# Shaping a minibinder for a Mesorhizobium DUF4440 protein

The target, a DUF4440 domain-containing protein from Mesorhizobium: MAVDPKVVELELALLRAPTRHDPDFLEAVLDDSMIEFGKSGSEYNKRSVLEALVASKEEPAPDDQLEMTDIRTVELAPEVVLLIYRLKPRKETAIASLRSSVWKRIDGHWRLVFHQGTRATPEGASEDRS

The starting minibinder, 87 residues long: MISRRALRALLEATRPKNRRKRRMKRAAKRIVRRIVRRLKRAARRIIERFKNPRRRKIYMKYVDILMDMLEAELEDRIDDMFPDPWQ

Predicted starting complex, target first:
Amino acid sequence: MAVDPKVVELELALLRAPTRHDPDFLEAVLDDSMIEFGKSGSEYNKRSVLEALVASKEEPAPDDQLEMTDIRTVELAPEVVLLIYRLKPRKETAIASLRSSVWKRIDGHWRLVFHQGTRATPEGASEDRS
Amino acid sequence: MISRRALRALLEATRPKNRRKRRMKRAAKRIVRRIVRRLKRAARRIIERFKNPRRRKIYMKYVDILMDMLEAELEDRIDDMFPDPWQ
Repeated sequence: MAVDPKVVELELALLRAPTRHDPDFLEAVLDDSMIEFGKSGSEYNKRSVLEALVASKEEPAPDDQLEMTDIRTVELAPEVVLLIYRLKPRKETAIASLRSSVWKRIDGHWRLVFHQGTRATPEGASEDRS
Repeated sequence: MISRRALRALLEATRPKNRRKRRMKRAAKRIVRRIVRRLKRAARRIIERFKNPRRRKIYMKYVDILMDMLEAELEDRIDDMFPDPWQ
């Protein structure tokens, strides 16, 4: 059975304006207990994520979009999904990141309980591991 | 459960600190972009002195690639100095 495509849609909505900056959306999809380990090594909770994403609304809206690639989903348990992907900025030379998110469906609604970003190694470096 | 009015008040109270941080981050990235642009121009001026047109074209491409990579690294360092969630 295919994983519910809603999880990928909600993840993308967290990456895109206007939903990324919408406090009603963020309140609805971020679990009260969520934790993020940012790619720079900081830890965040729901309150700090909500505050930062809403505050970034006032930045000039660039034409660039972050692209989700190499998307994989793993059903860890009924109604618990691990979403893994590569997040690539539009600028080809910009540094990509590897992302993992855990989504849990609670009372029919998907909630994000965990997100982690890790800087991707430059292309070519990963080819040396074998 | 927090009310919509209480949530709005909380967001309003933290807005000035977050706005200042974002302004500083943008300013730092603008400075990096300006510096890289100047370095690129200087390097291209040196390469324009090469007599061989094919060699000039190749080195211009290398400069463009290297300067773009430098810019990405410096902006990534700025992201570390001003870290944000979901970045």

The binder's first helix lies along the target's helix from R47 to S56 and the acidic loop that follows. Its second helix passes target K91, T93, I95 and R119, and its tail reaches in among target L14, E36, Y44 and H115.

Nothing here is measured: the structures are predicted, and every binding outcome is inferred from them. Each candidate is compared with the parent sequence, the best design so far, and its changes carry forward only if it improves on that parent.

## Along the two helices

What happens with L to F at position 7, D to N at position 68 and A to L at position 72?

Prediction: This is a far poorer predicted binder, with no reliable placement on the target. In the parent, L7 rests against target P23 and L50, D68 meets target T93, and A72 grazes the target's T93 to I95 loop. Larger side chains may crowd these spots, but no single change can be blamed.

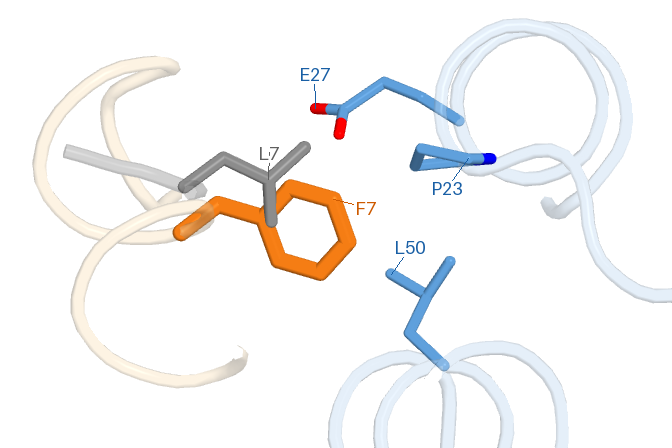
L to F at position 7 beside target P23, E27 and L50, with the old side chain gray, the new one orange and target residues blue. Only one of the repeated predictions is pictured each time, with dashes for its possible hydrogen bonds; the text follows the consensus of the predictions, so the two can differ.

How about R to E at position 26, D to Y at position 80 and P to M at position 85?

Prediction: Predicted affinity falls steeply, and no dependable complex emerges. Binder R26 lies against target E59, which could repel a glutamate. Tyrosine cannot reproduce D80's salt bridge to target R119, and methionine lacks the rigid ring that P85 sets against target Y44, V49 and A52.

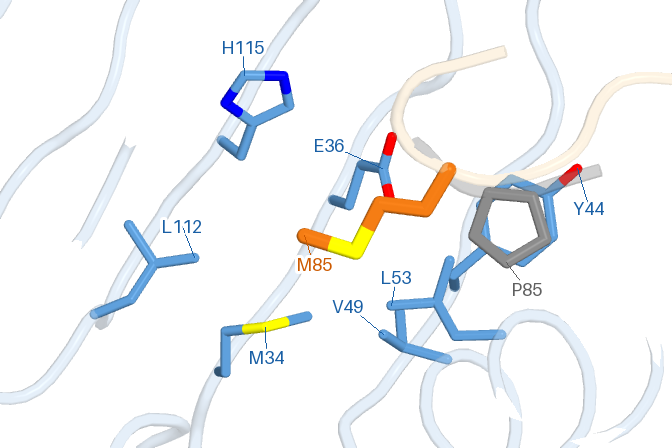
P to M at position 85, with target Y44, V49 and L53.

Suppose we take L to E at position 7, A to V at position 72 and D to Q at position 80?

Prediction: This candidate is expected to be a much weaker binder, and its placement is uncertain. Possible costs are a charge beside nonpolar target P23 and L50, a branched side chain near target I95, and the loss of an acid facing target R119.

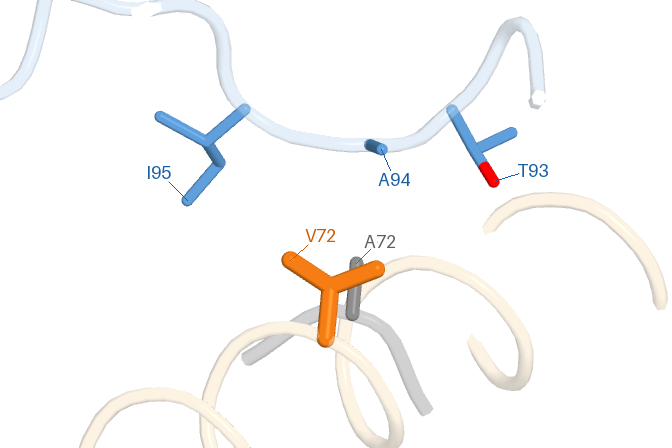
A to V at position 72, with target T93, A94 and I95.

What does N to S at position 18 do alone?

Prediction: Predicted affinity is about unchanged. Binder N18, in the first helix, leans on target A55, whereas the shorter serine only brushes target E51 and A55. The asparagine's contact seems to contribute little here.

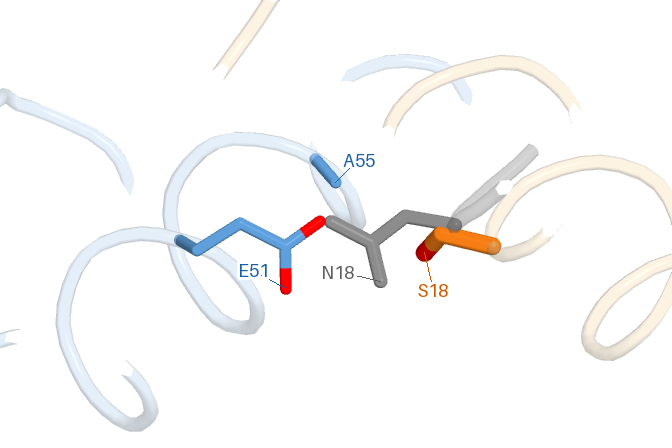
N to S at position 18, with target E51 and A55.

## The tail and the second helix

What follows from L to V at position 10, D to P at position 80 and W to Y at position 86?

Prediction: Predicted affinity drops sharply, leaving no trustworthy bound structure. The parent's L10 touches target R47, and its W86 nestles among target L14, L15, V49 and H115. Both replacements are smaller, while proline removes the charge facing target R119 and may distort the second helix.

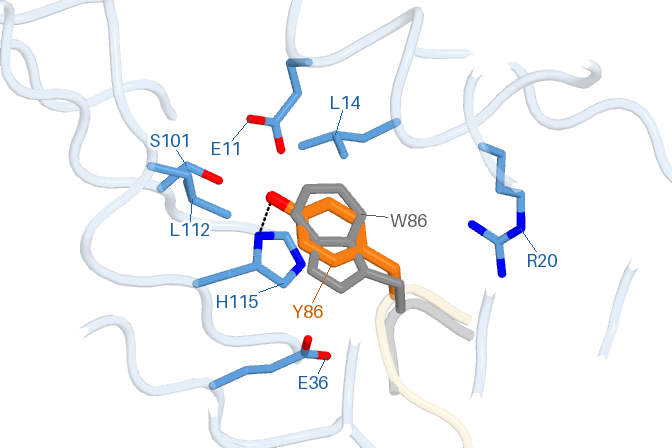
W to Y at position 86, with target L14, R20, E36 and H115.

Does M to R at position 69 matter?

Prediction: It is about as good a predicted binder as the parent sequence. Neither side chain holds a steady contact with the target. Elsewhere, binder W86 gains a hydrogen bond to target E36, and binder R26 leaves target E59.

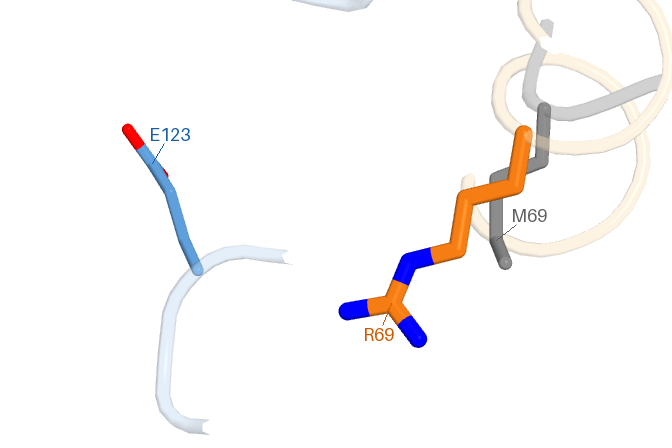
M to R at position 69, with target E123.

And R to Q at position 26, E to R at position 71 and D to G at position 76?

Prediction: A much weaker binder is expected, with no convincing placement. In the parent, E71 and D76 form salt bridges with target K91 and R119, respectively. Reversing one charge and deleting the other plausibly spoils that match, and glycine may also loosen the helix.

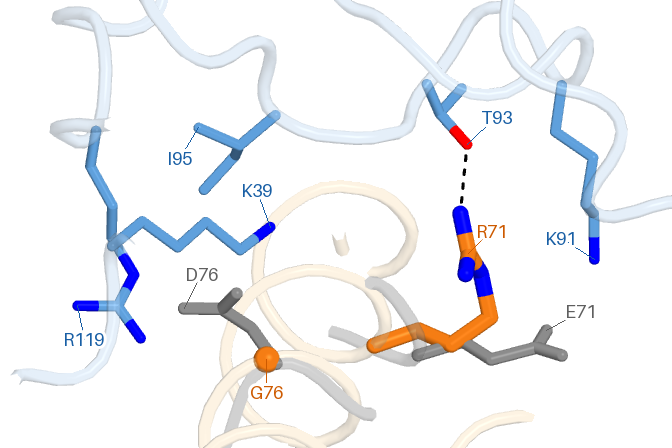
D to G at position 76 and E to R at position 71, with target K39, K91 and R119.

What about L to M at position 10, R to N at position 22 and W to M at position 86?

Prediction: Predicted affinity rises, and this becomes the parent sequence. Binder M10 still meets target R47. N22 touches target E59 but gives up arginine's salt bridge. M86 covers less surface than tryptophan, yet stays against target L14, E36 and H115 and keeps the backbone hydrogen bonds to target R20 and E36. Binder N18 gains a hydrogen bond to the backbone of target E51. A flexible methionine may seat the tail more easily, though the contacts do not clearly explain the gain.

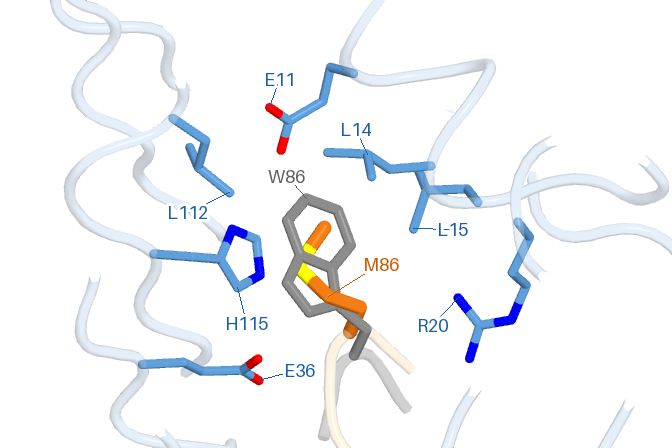
W to M at position 86, with target L14, R20, E36 and H115.

Where do E to I at position 71, D to K at position 79 and M to L at position 86 lead?

Prediction: The result is a poorer predicted binder. Leucine preserves methionine's contacts, while positions 71 and 79 lose their faint touches with target K91 and S40. A less acidic second helix may suit this basic part of the target less well.

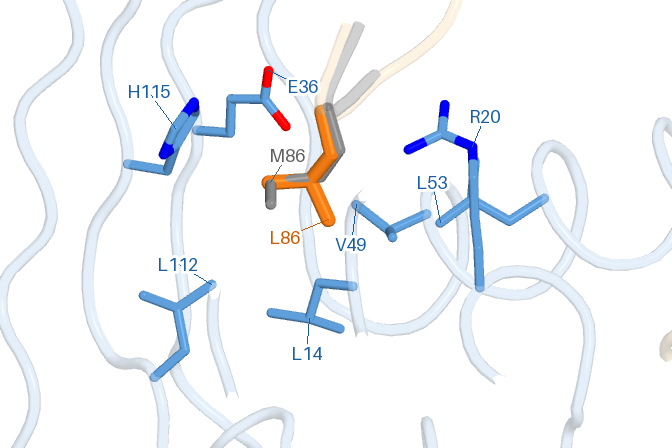
M to L at position 86, with target L14, E36 and H115.

How does the design respond to M to E at position 1, D to S at position 68 and D to Q at position 80?

Prediction: Predicted affinity falls. Position 1 loses a marginal contact with target E27, and S68 still meets target T93. The clearest loss is at position 80, where neutral glutamine keeps neither the hydrogen bond to target S40 nor the salt bridge to target R119.

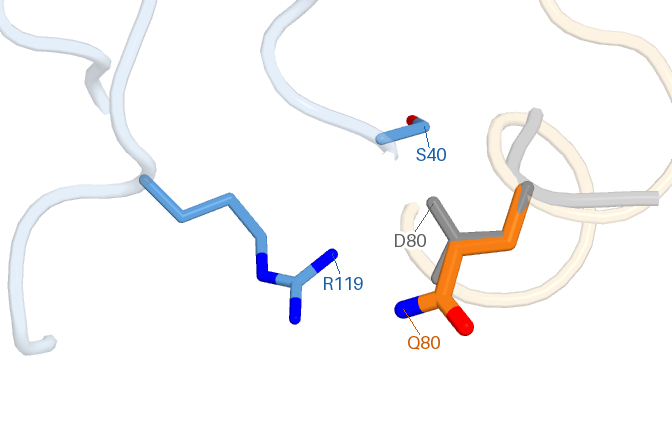
D to Q at position 80, with target S40 and R119.

What of L to E at position 11, D to K at position 68 and P to A at position 85?

Prediction: Predicted affinity falls a long way, and the binder has no reliable position. The parent's L11 sits against target L50, E51 and V54, an unpromising setting for an acid. Lysine brings positive charge near target K91, and alanine offers target Y44 and V49 less surface than proline does.

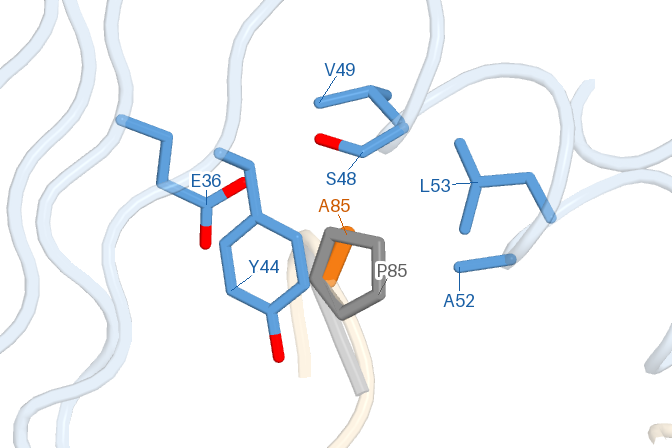
P to A at position 85, with target Y44, V49, A52 and L53.

## Facing the target's helix and loops

What should we expect from L to V at position 7, T to I at position 14 and A to G at position 72?

Prediction: This is expected to be a weaker binder. Valine loses leucine's light contact with target P23, E27 and L50, I14 stays on target E51, and G72 only skims target T93 and I95. Binder R26 also trades target E59 for E58. Thinner packing or less stable helices could be responsible.

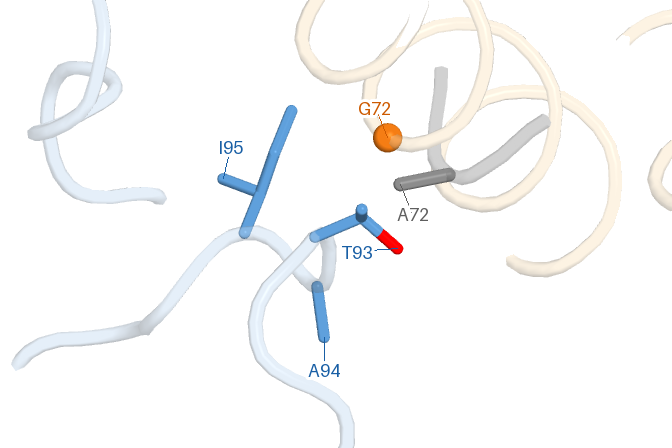
A to G at position 72, with target T93, A94 and I95.

How do L to K at position 11, E to S at position 73 and D to S at position 79 fare?

Prediction: They give a poorer predicted binder. The serines retain the faint contacts of the acids they replace, but K11 leaves target L50, E51 and V54. Binder M10, T14 and N18 also lose contacts with target R47 or E51, suggesting that lysine unseats this stretch of helix.

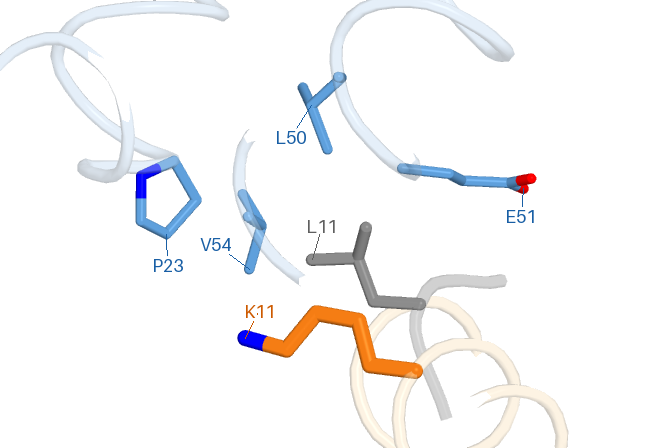
L to K at position 11, with target L50, E51 and V54.

What if the only change is N to L at position 18?

Prediction: This is a better predicted binder, and L18 joins the parent sequence. Asparagine's hydrogen bond to the backbone of target E51 disappears, and leucine lies against both E51 and A55. Since serine makes little difference on an earlier parent, added nonpolar surface or leucine's preference for helices is a plausible reason.

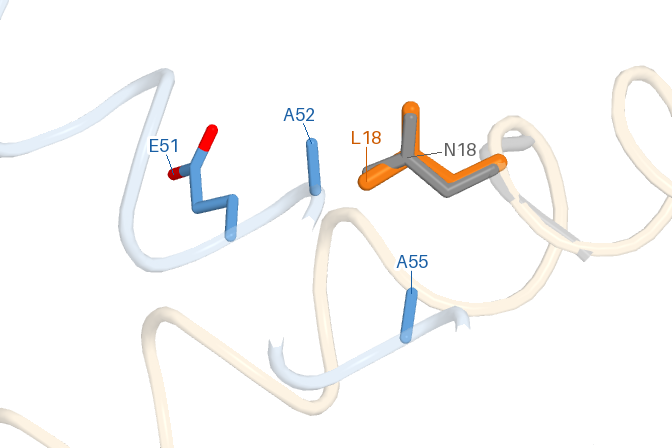
N to L at position 18, with target E51, A52 and A55.

What comes of N to H at position 22, D to E at position 76 and D to E at position 84?

Prediction: Predicted affinity holds roughly level, so the parent stays. Position 22 shifts from target E59 to S56. E76 keeps the salt bridges to target K39 and R119, and E84 keeps the backbone hydrogen bond to target Y44, so longer acids appear tolerable. Binder R15 loses its salt bridge to target E58.

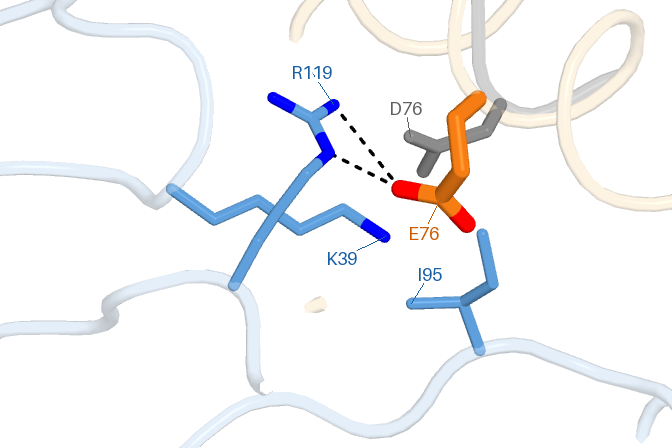
D to E at position 76, with target K39, I95 and R119.

Now, what about T to S at position 14, I to W at position 65 and M to R at position 69?

Prediction: A stronger binder is expected, and all three changes carry forward. S14 stays on target E51. Positions 65 and 69, previously without steady contacts, now reach the target, with W65 against its T93 and R69 against its P122. Large side chains may usefully widen the interface, although R69 alone makes no clear difference on an earlier parent and the credit cannot be divided.

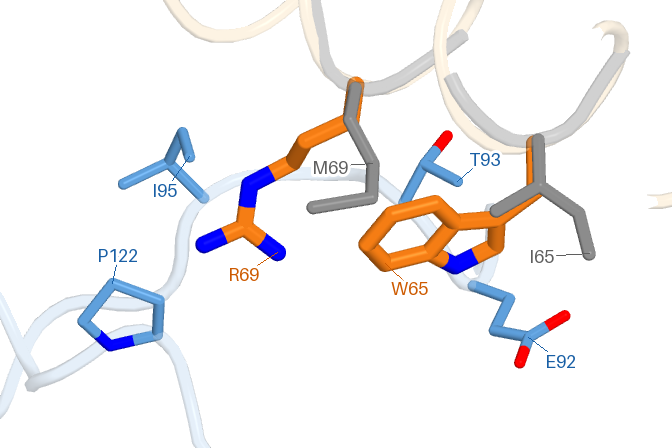
M to R at position 69 and I to W at position 65, with target T93 and P122.

What results from R to A at position 15, N to A at position 22 and D to E at position 84?

Prediction: Predicted affinity declines. Position 22 moves from target E59 to S56, and E84 keeps its backbone bond to target Y44. Binder positions 15 and 19 both lose salt bridges to target E58, while R26 switches to it from target E59. Losing R15's bridge is tolerated in an earlier candidate, so the wider loss of charge pairing may matter more.

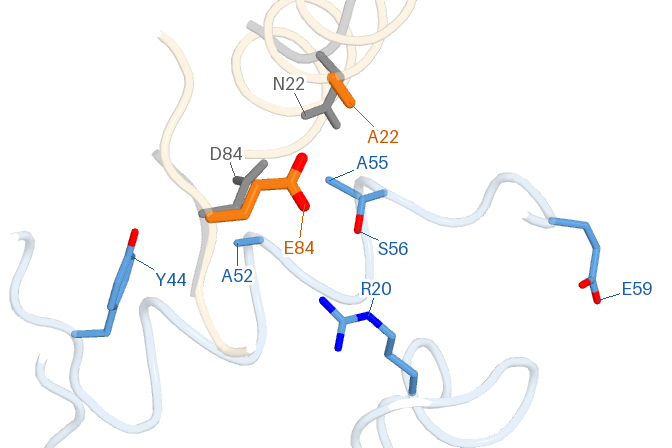
D to E at position 84 and N to A at position 22, with target Y44, S56 and E59.

What is the effect of D to F at position 68 by itself?

Prediction: It makes a poorer predicted binder. Aspartate rests against target K91 and T93, whereas phenylalanine meets target E92 and T93. Binder W65 loses target T93, E73 loses target I95, and D76 loses its salt bridge to target K39. The ring may displace its neighbours, and removing an acid near target K91 may add to the cost.

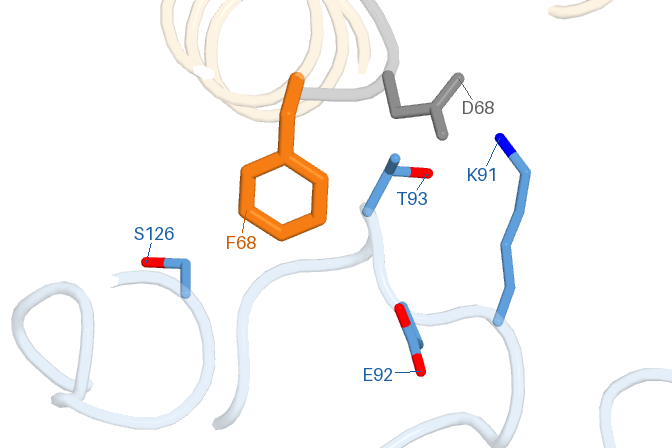
D to F at position 68, with target K91, E92 and T93.

## The whole interface

The best design is a far better predicted binder than the start. It carries L to M at position 10, T to S at position 14, N to L at position 18, R to N at position 22, I to W at position 65, M to R at position 69 and W to M at position 86.

Its sequence: MISRRALRAMLEASRPKLRRKNRMKRAAKRIVRRIVRRLKRAARRIIERFKNPRRRKIYMKYVDWLMDRLEAELEDRIDDMFPDPMQ

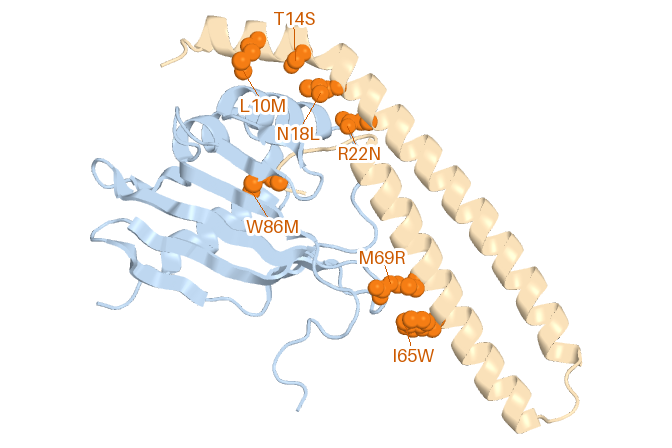
The final complex, with the target pale blue, the binder pale orange and the side chains that differ from the start as orange spheres.

On the first helix, the predictions favor nonpolar side chains at positions 7, 10, 11 and 18 against the target's helix, followed by arginines at 15, 19 and 26 facing target E58 and E59. Leucine at 18 is the only gain traced to a single change.

On the second helix, they favor aspartate at 68 near target K91, an acid at 76 for target K39 and R119, and aspartate at 80 for target S40 and R119. Alanine stays at 72, and W65 and R69, which arrive together with S14, extend the contact. In the tail, they favor proline at 85 and methionine at 86, with backbone hydrogen bonds from positions 84, 86 and 87.

Most of the warnings come from grouped changes and are therefore tentative. The predictions disfavor a charge at 7 or 11, glycine or proline in the second helix's contact face, replacing P85, and removing the acids at 68, 76 or 80.